Mutating a minibinder against a Roadblock/LAMTOR2 protein

The target was a Roadblock/LAMTOR2 domain-containing protein from Nitrososphaera sp., or possibly one domain of it.

Target sequence: MSHAFVRYAEREFDGLCRRVCEMDDGILAVVISEGSELVGTCLRKGFPVPSKQKLATMLLQAEIVFSIARASEDFHGKARHAILRYANLDEHLFPISAEDRRMMIVSTRPEAMDAELIEKAASIAAAGKEHDKPVLEE

Starting minibinder: NIKLTPEQEAAQQKLVEHIVDDIVERHQPNGSLTEEIIDIFVDILVENFPGVTPEEVRQLIKER

The two are predicted to dock like this:
């Protein structure tokens, strides 16, 4: 029987990735990682899919970049966003949740995300984990 | 050839320890710190921090 071909289940955060991906045509891929595992993806048609090993390397590199930024939080406050700008691609890194265990990585055409889109992406990422209970302070 | 002062070596050591702590903490809940991931992580640190050895990084991971 063909039960084995039914293994492309939607990941927990695919909906969140899709919302961010749909914000602009220049957003080419959105992934959410937890450790070295993907817990959400949205890739625009034609965006290259890295090998498993290349993906693991790219995710670790992003985590290390943000970990370095966090080393200065006692002076600068919470690290909220980083951009790695390449000749043909921008990679935006957003921590997700108060525990900062998950990271959203947004791949875009160069300069596709302006400050307004960056803030919107950050807001979507933050809200995805905080839907359970509204904050009643302030 | 990069030669660090004692103060720079101490600062690098603290940063490397912070990175190791952070990565281990983030990978422990879902068990994703496999030998393959450890190998990649060690290679990244050794390549980018002068004087850091694979054995040193693996010991730091083991201590966590």

All structures here were modelled, and every effect on binding was a computed judgment of the interface rather than a measurement.

The first candidate changed the binder's H to Y at position 27, which was predicted to boost binding. In the binder's first helix, H27 had rested against the target's G35 and S36 and hydrogen bonded to S36. Y27 gave up that bonding but kept the loop contacts and also reached the target's L60 and E63. The larger ring probably helped by spanning the gap between loop and helix. Nearby, binder R26 gained a salt bridge with target E63. This became the best design so far.

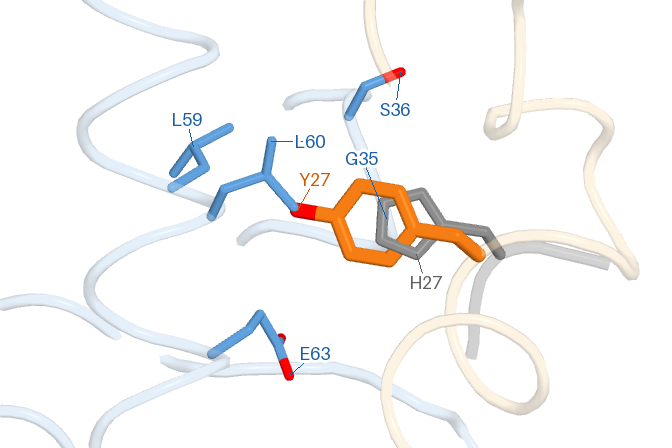
H to Y at position 27, with the old side chain in gray, the new one in orange, and target residues G35, S36, L59, L60 and E63 in blue. Only one of the repeated predictions is pictured each time, with dashes for its possible hydrogen bonds; a bond that most other predictions lack is treated as absent in the text.

With N to A at position 30, computed binding stayed about the same. Binder N30 had hydrogen bonded to the backbone of target E34, whereas alanine only grazed E34 and G35. That bond was apparently worth little, and the mutation was not adopted.

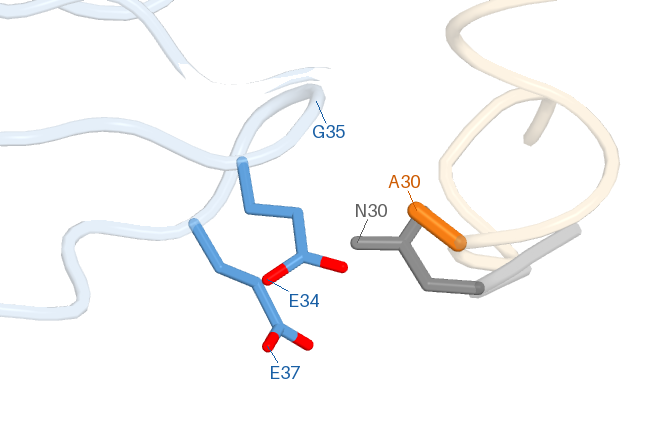
N to A at position 30, beside target E34, G35 and E37.

Combining H to F at position 18 with S to T at position 32 was expected to reduce affinity sharply. Binder F18 lay against target R70 and A71 but could not keep the histidine's hydrogen bond to the backbone of target S67. In the binder's loop, S32 had bonded to both the backbone and side chain of target S36, while T32 merely brushed that region. Either loss could have mattered.

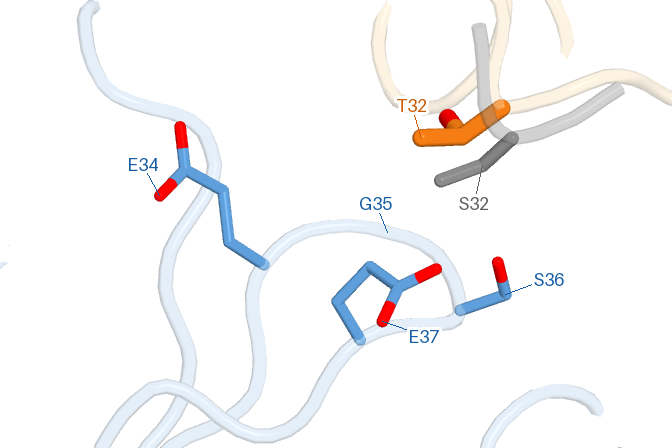
S to T at position 32, near target E34, G35, S36 and E37.

A candidate with P to A at position 29 was predicted to bind worse. The binder's proline had leaned on target R101, which the alanine hardly reached. Losing that contact, or the stiffness of the proline ring, may have been the cost.

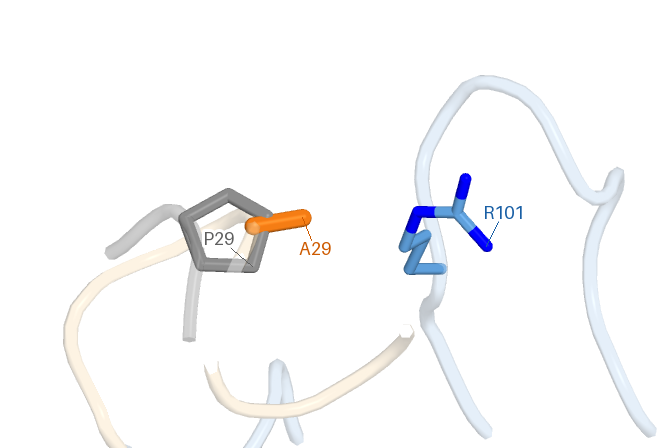
P to A at position 29, next to target R101.

Next came H to F at position 18, S to T at position 32 and I to V at position 61, and computed binding went down. Binder F18 and T32 again lacked the hydrogen bonds to target S67 and S36. Position 61, in the binder's third helix, had no lasting target contact with either side chain. Binder I44 newly touched target Q61, but it was unclear why the drop was milder than for the pair alone.

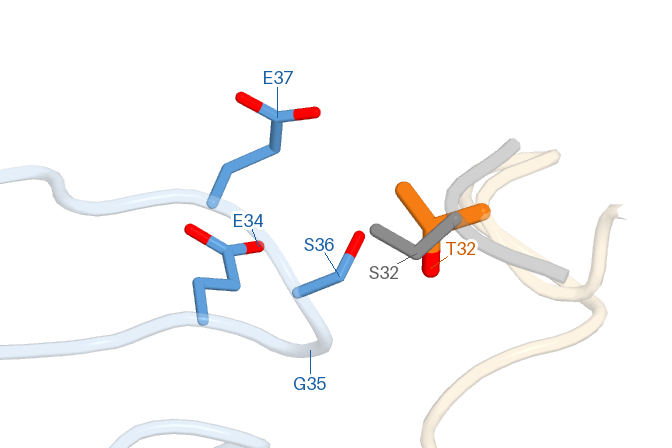
S to T at position 32, with the target stretch from E34 to E37.

On its own, H to F at position 18 was expected to hurt binding. The phenyl ring added contact with target R70 but had no polar atom to offer the S67 backbone, and binder R26 lost its salt bridge with target E63. In this setting, the extra ring contact seemed not to repay those losses.

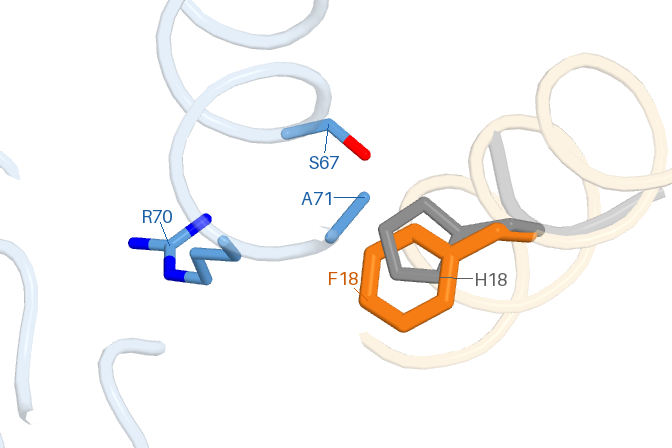
H to F at position 18, alongside target S67, R70 and A71.

Swapping R to I at position 26 was predicted to diminish binding. Binder R26 had formed a salt bridge with target E63 and a hydrogen bond to the backbone of R102, despite sitting near the like charge of R70. Isoleucine still touched target E63 and R101 but could make neither bond, and binder Y27 and S32 also lost contacts. A positive charge here appeared to be worth some repulsion.

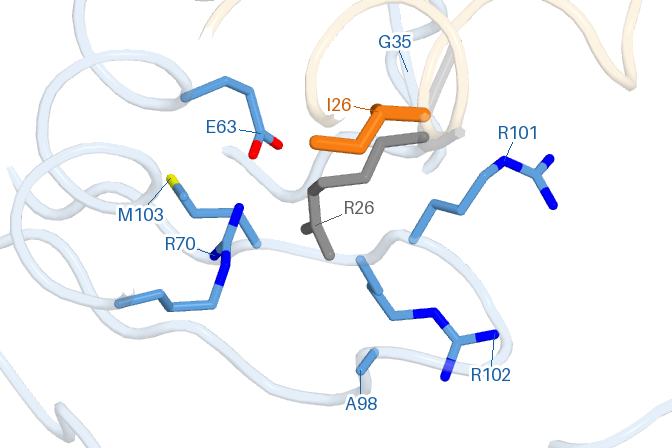
R to I at position 26, among target residues including E63, R70, R101 and R102.

Together, H to F at position 18, I to V at position 23 and P to A at position 29 were expected to enhance affinity. Binder F18 met target R70 and A71, the shorter V23 kept E63 but let go of I64, and A29 only skimmed R101. Binder I19 gained contact with target S67, and binder N30 with E34. The mutations at 18 and 29 had each been unfavorable alone, so the smaller valine may have let the helix settle differently, though it was never tried by itself. All three were carried forward in the new best design so far.

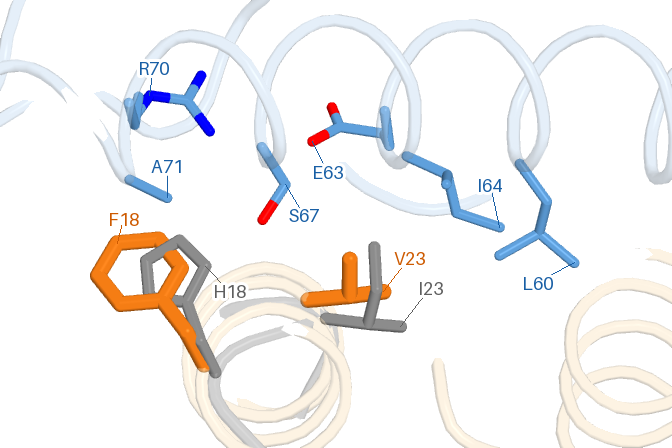
H to F at position 18 and I to V at position 23, facing target L60, E63, I64, S67, R70 and A71.

The candidate carrying I to F at position 19, D to N at position 22 and Y to F at position 27 was predicted to bind far worse. The model could not place it reliably, so its contacts were unknown. Before, binder I19 had nestled against target I64, S67 and I68, D22 had paired with R70 and bonded to S67, and Y27 had bonded to the G35 backbone. Added bulk, a lost charge and a missing hydroxyl were all plausible causes.

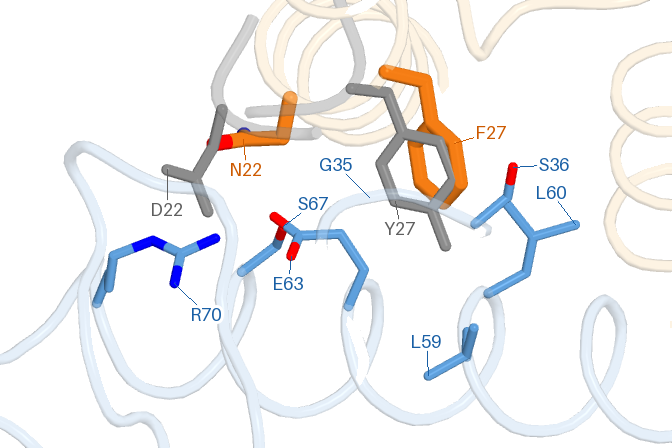
Y to F at position 27 and D to N at position 22, with target residues including G35, E63, S67 and R70.

Computed binding fell with S to T at position 32 plus K to A at position 62. Binder T32 kept the hydrogen bond to the backbone of target S36 but lost the one to its side chain, and touched E37 instead. Position 62 made no stable target contact either way. That pointed toward threonine's extra methyl group fitting poorly, although an effect on the binder's third helix could not be excluded.

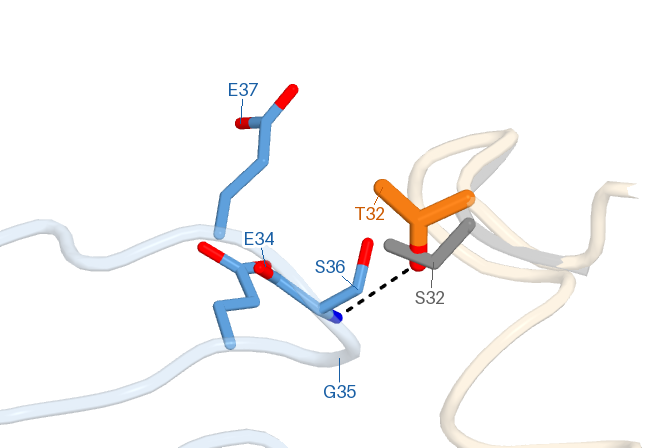
S to T at position 32, opposite target E34, G35, S36 and E37.

Pairing R to Y at position 26 with N to A at position 30 was predicted to diminish binding greatly. Binder Y26 hydrogen bonded to target E63 and to the backbones of G35 and R101, but the salt bridge was gone. Binder A30 still touched target E34 without bonding to it. Since that alanine had been neutral earlier, the likelier problem was that tyrosine's hydrogen bonds could not stand in for a charge.

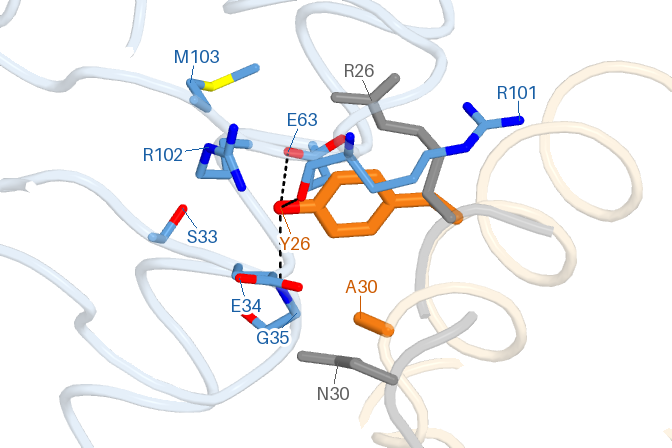
R to Y at position 26 and N to A at position 30, near target residues including E34, G35, E63 and R101.

For R to E at position 26 and I to S at position 44, computed binding dropped steeply. No trustworthy bound structure emerged. Glutamate would put a negative charge where the binder had paired with the negative target E63. Serine would remove the hydrophobic contact that I44, in the binder's second helix, had made with target I64.

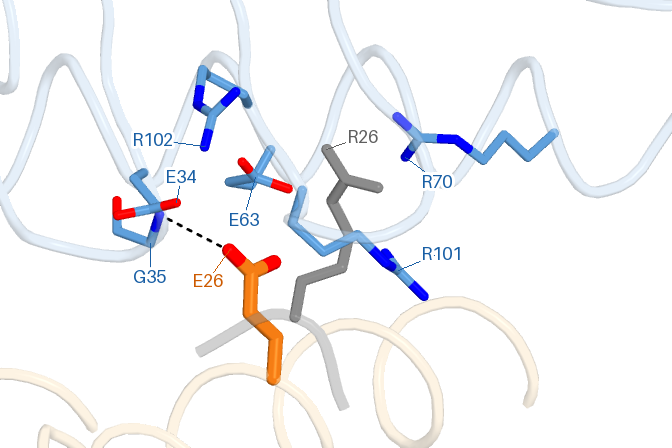
R to E at position 26, with target residues including E63, R70 and R101.

A candidate with R to L at position 26, I to R at position 37 and L to F at position 45 was expected to have much lower affinity. Its position on the target was uncertain. Leucine could not form the salt bridge to target E63, and arginine introduced a charge where binder I37 had covered target S36 and L60. Binder L45 had only just reached target I64, so the effect of enlarging it was hard to judge.

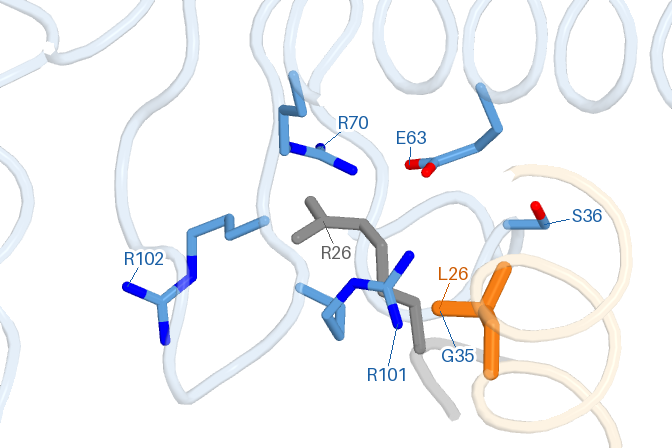
R to L at position 26, near target residues including E63, R70 and R101.

Changing N to Y at position 30 and F to I at position 41 was expected to hurt binding badly. Binder Y30 touched target E34 and R101 but lost the backbone hydrogen bond to E34. Binder F41 had covered both L60 and I64 on the target, while I41 reached only L60, and binder S32 lost its snug fit against target G35 and S36. Thinner hydrophobic coverage and crowding near the loop may both have contributed.

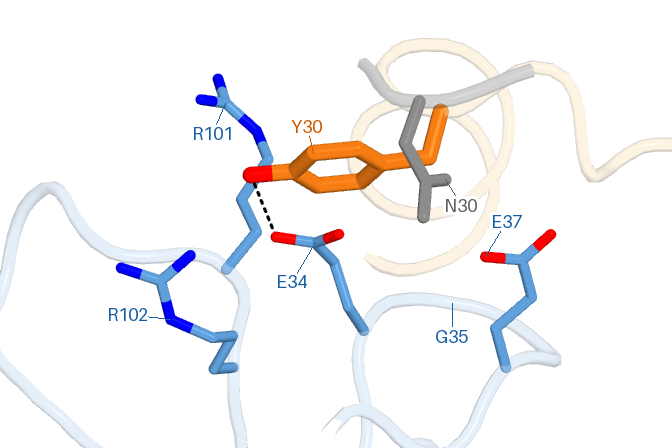
N to Y at position 30, beside target E34, G35, E37, R101 and R102.

With R to L at position 26, Y to I at position 27 and N to Y at position 30, the binder was predicted to bind much worse. The model found no convincing way to dock it. These mutations removed the side chains that had paired with target E63 and hydrogen bonded to the backbones of G35 and E34, so no single one could be blamed.

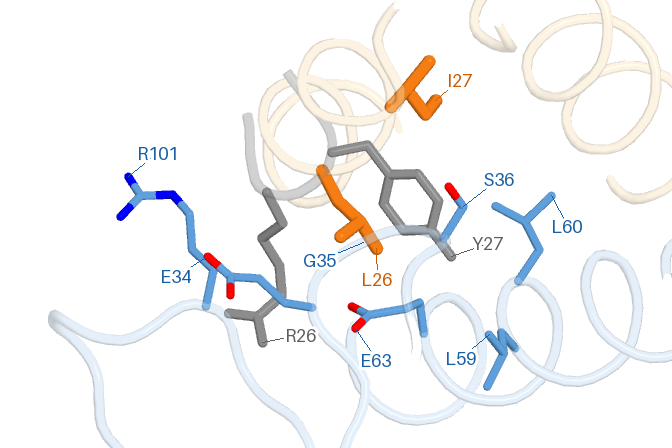
R to L at position 26 and Y to I at position 27, laid onto the earlier design's pose near target residues including G35, S36, L60 and E63.

Computed binding went down a long way with I to S at position 19, I to S at position 37 and L to Y at position 45. Binder S19 traded hydrophobic contact with target I64 and I68 for a hydrogen bond to S67, and S37 scarcely reached target L60. Binder Y45 did settle against target I64, but binder D22 lost its bond to target S67 and R26 its salt bridge to E63. Small polar side chains were probably poor partners for this greasy surface.

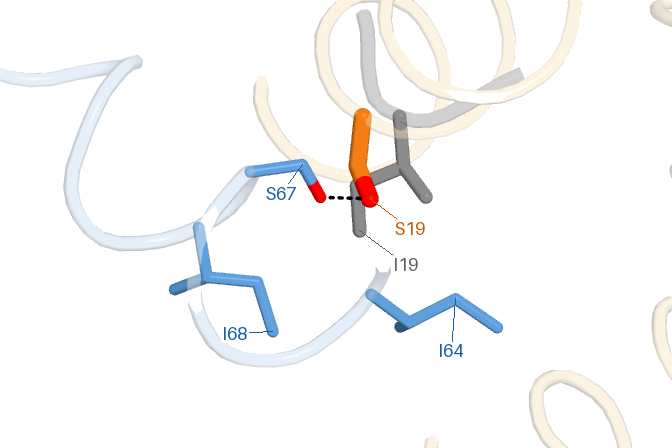
I to S at position 19, facing target I64, S67 and I68.

Reverting F to H at position 18, together with S to T at position 32, was expected to reduce affinity. Binder H18 regained hydrogen bonds to target S67 but left R70, and binder I19 lost contact with S67. Binder T32 again lacked the bond to the side chain of target S36. With both mutations present, this did not settle which residue suited position 18.

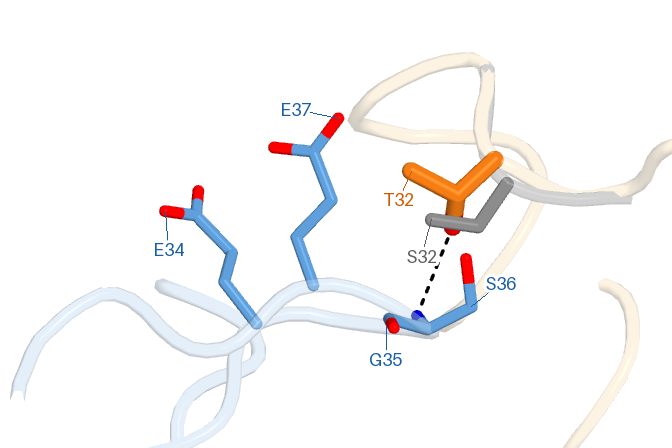
S to T at position 32, shown with target E34, G35, S36 and E37.

The combination of R to K at position 26 and N to A at position 30 was predicted to boost binding. Binder K26 kept the salt bridge with target E63 and no longer pressed against R70 and R101, though R70 remained close. Binder A30 stayed against target E34. Binder V23 and I44 gained contact with target I64 and Q61 respectively, while Y27 lost E63. A slimmer positive side chain may have fitted better beside the target's arginines, but lysine was not tried alone. Both mutations were kept in the new best design so far.

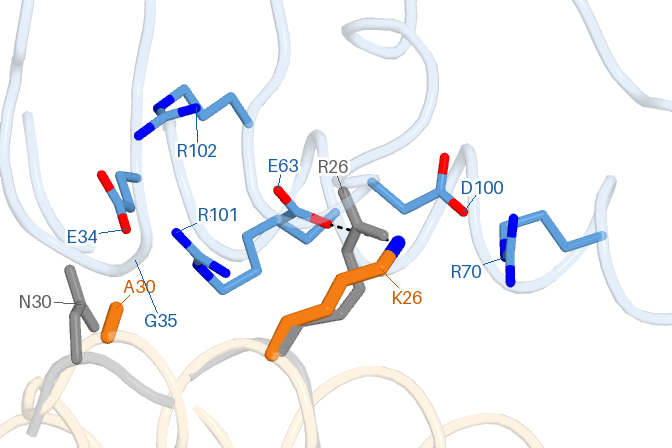
R to K at position 26 and N to A at position 30, among target residues including E34, E63, R70 and R101.

A candidate with A to N at position 29, A to G at position 30 and S to T at position 32 was predicted to bind far worse. Binder N29 made a backbone hydrogen bond with target R101, but G30 lost the contact with target E34, and T32 retained only its bond to the S36 backbone. Glycine may also have loosened the end of the binder's first helix.

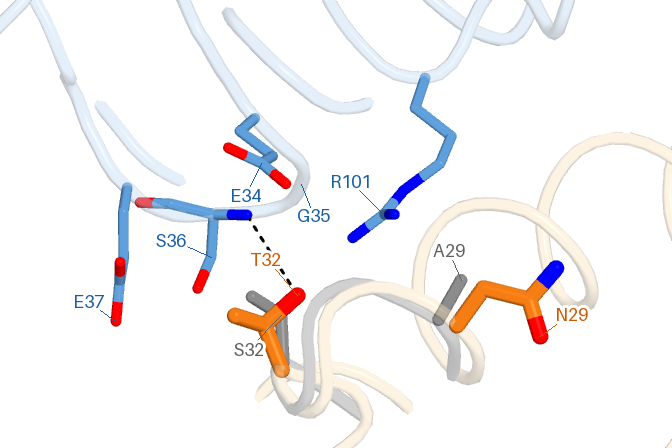
S to T at position 32 and A to N at position 29, near target E34, G35, S36, E37 and R101.

The best design overall differed from the start at F18, V23, K26, Y27, A29 and A30. It was predicted to bind far better than the starting design, with a confidently modelled interface.

Final sequence: NIKLTPEQEAAQQKLVEFIVDDVVEKYQAAGSLTEEIIDIFVDILVENFPGVTPEEVRQLIKER

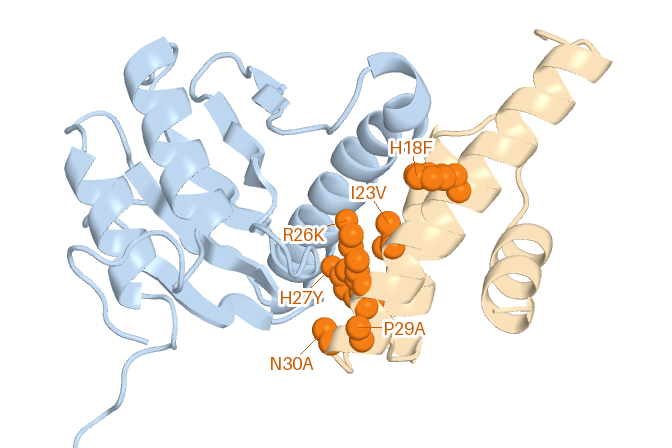
The final complex, with the target in pale blue, the binder in pale orange and the side chains that differ from the start as orange spheres.

The predictions favored a binder that covered the target's L60, I64 and I68 with hydrophobic side chains, supplied by I19, V23, I37, I40, F41, I44 and L45. Beside that patch, they favored a tyrosine at binder position 27 linking the target's G35 and S36 loop to L60, and a positive charge at 26, lysine in the best design, paired with target E63. Binder D22 held target S67 and R70, and S32 hydrogen bonded to target S36. Phenylalanine at 18 and alanines at 29 and 30 were favored only as parts of combinations.

The predictions argued against uncharged or negative residues at binder position 26, threonine at 32, and polar or charged replacements at 19, 37 and 44. Most of those warnings came from candidates with several mutations, so they applied more firmly to the combinations than to any one residue.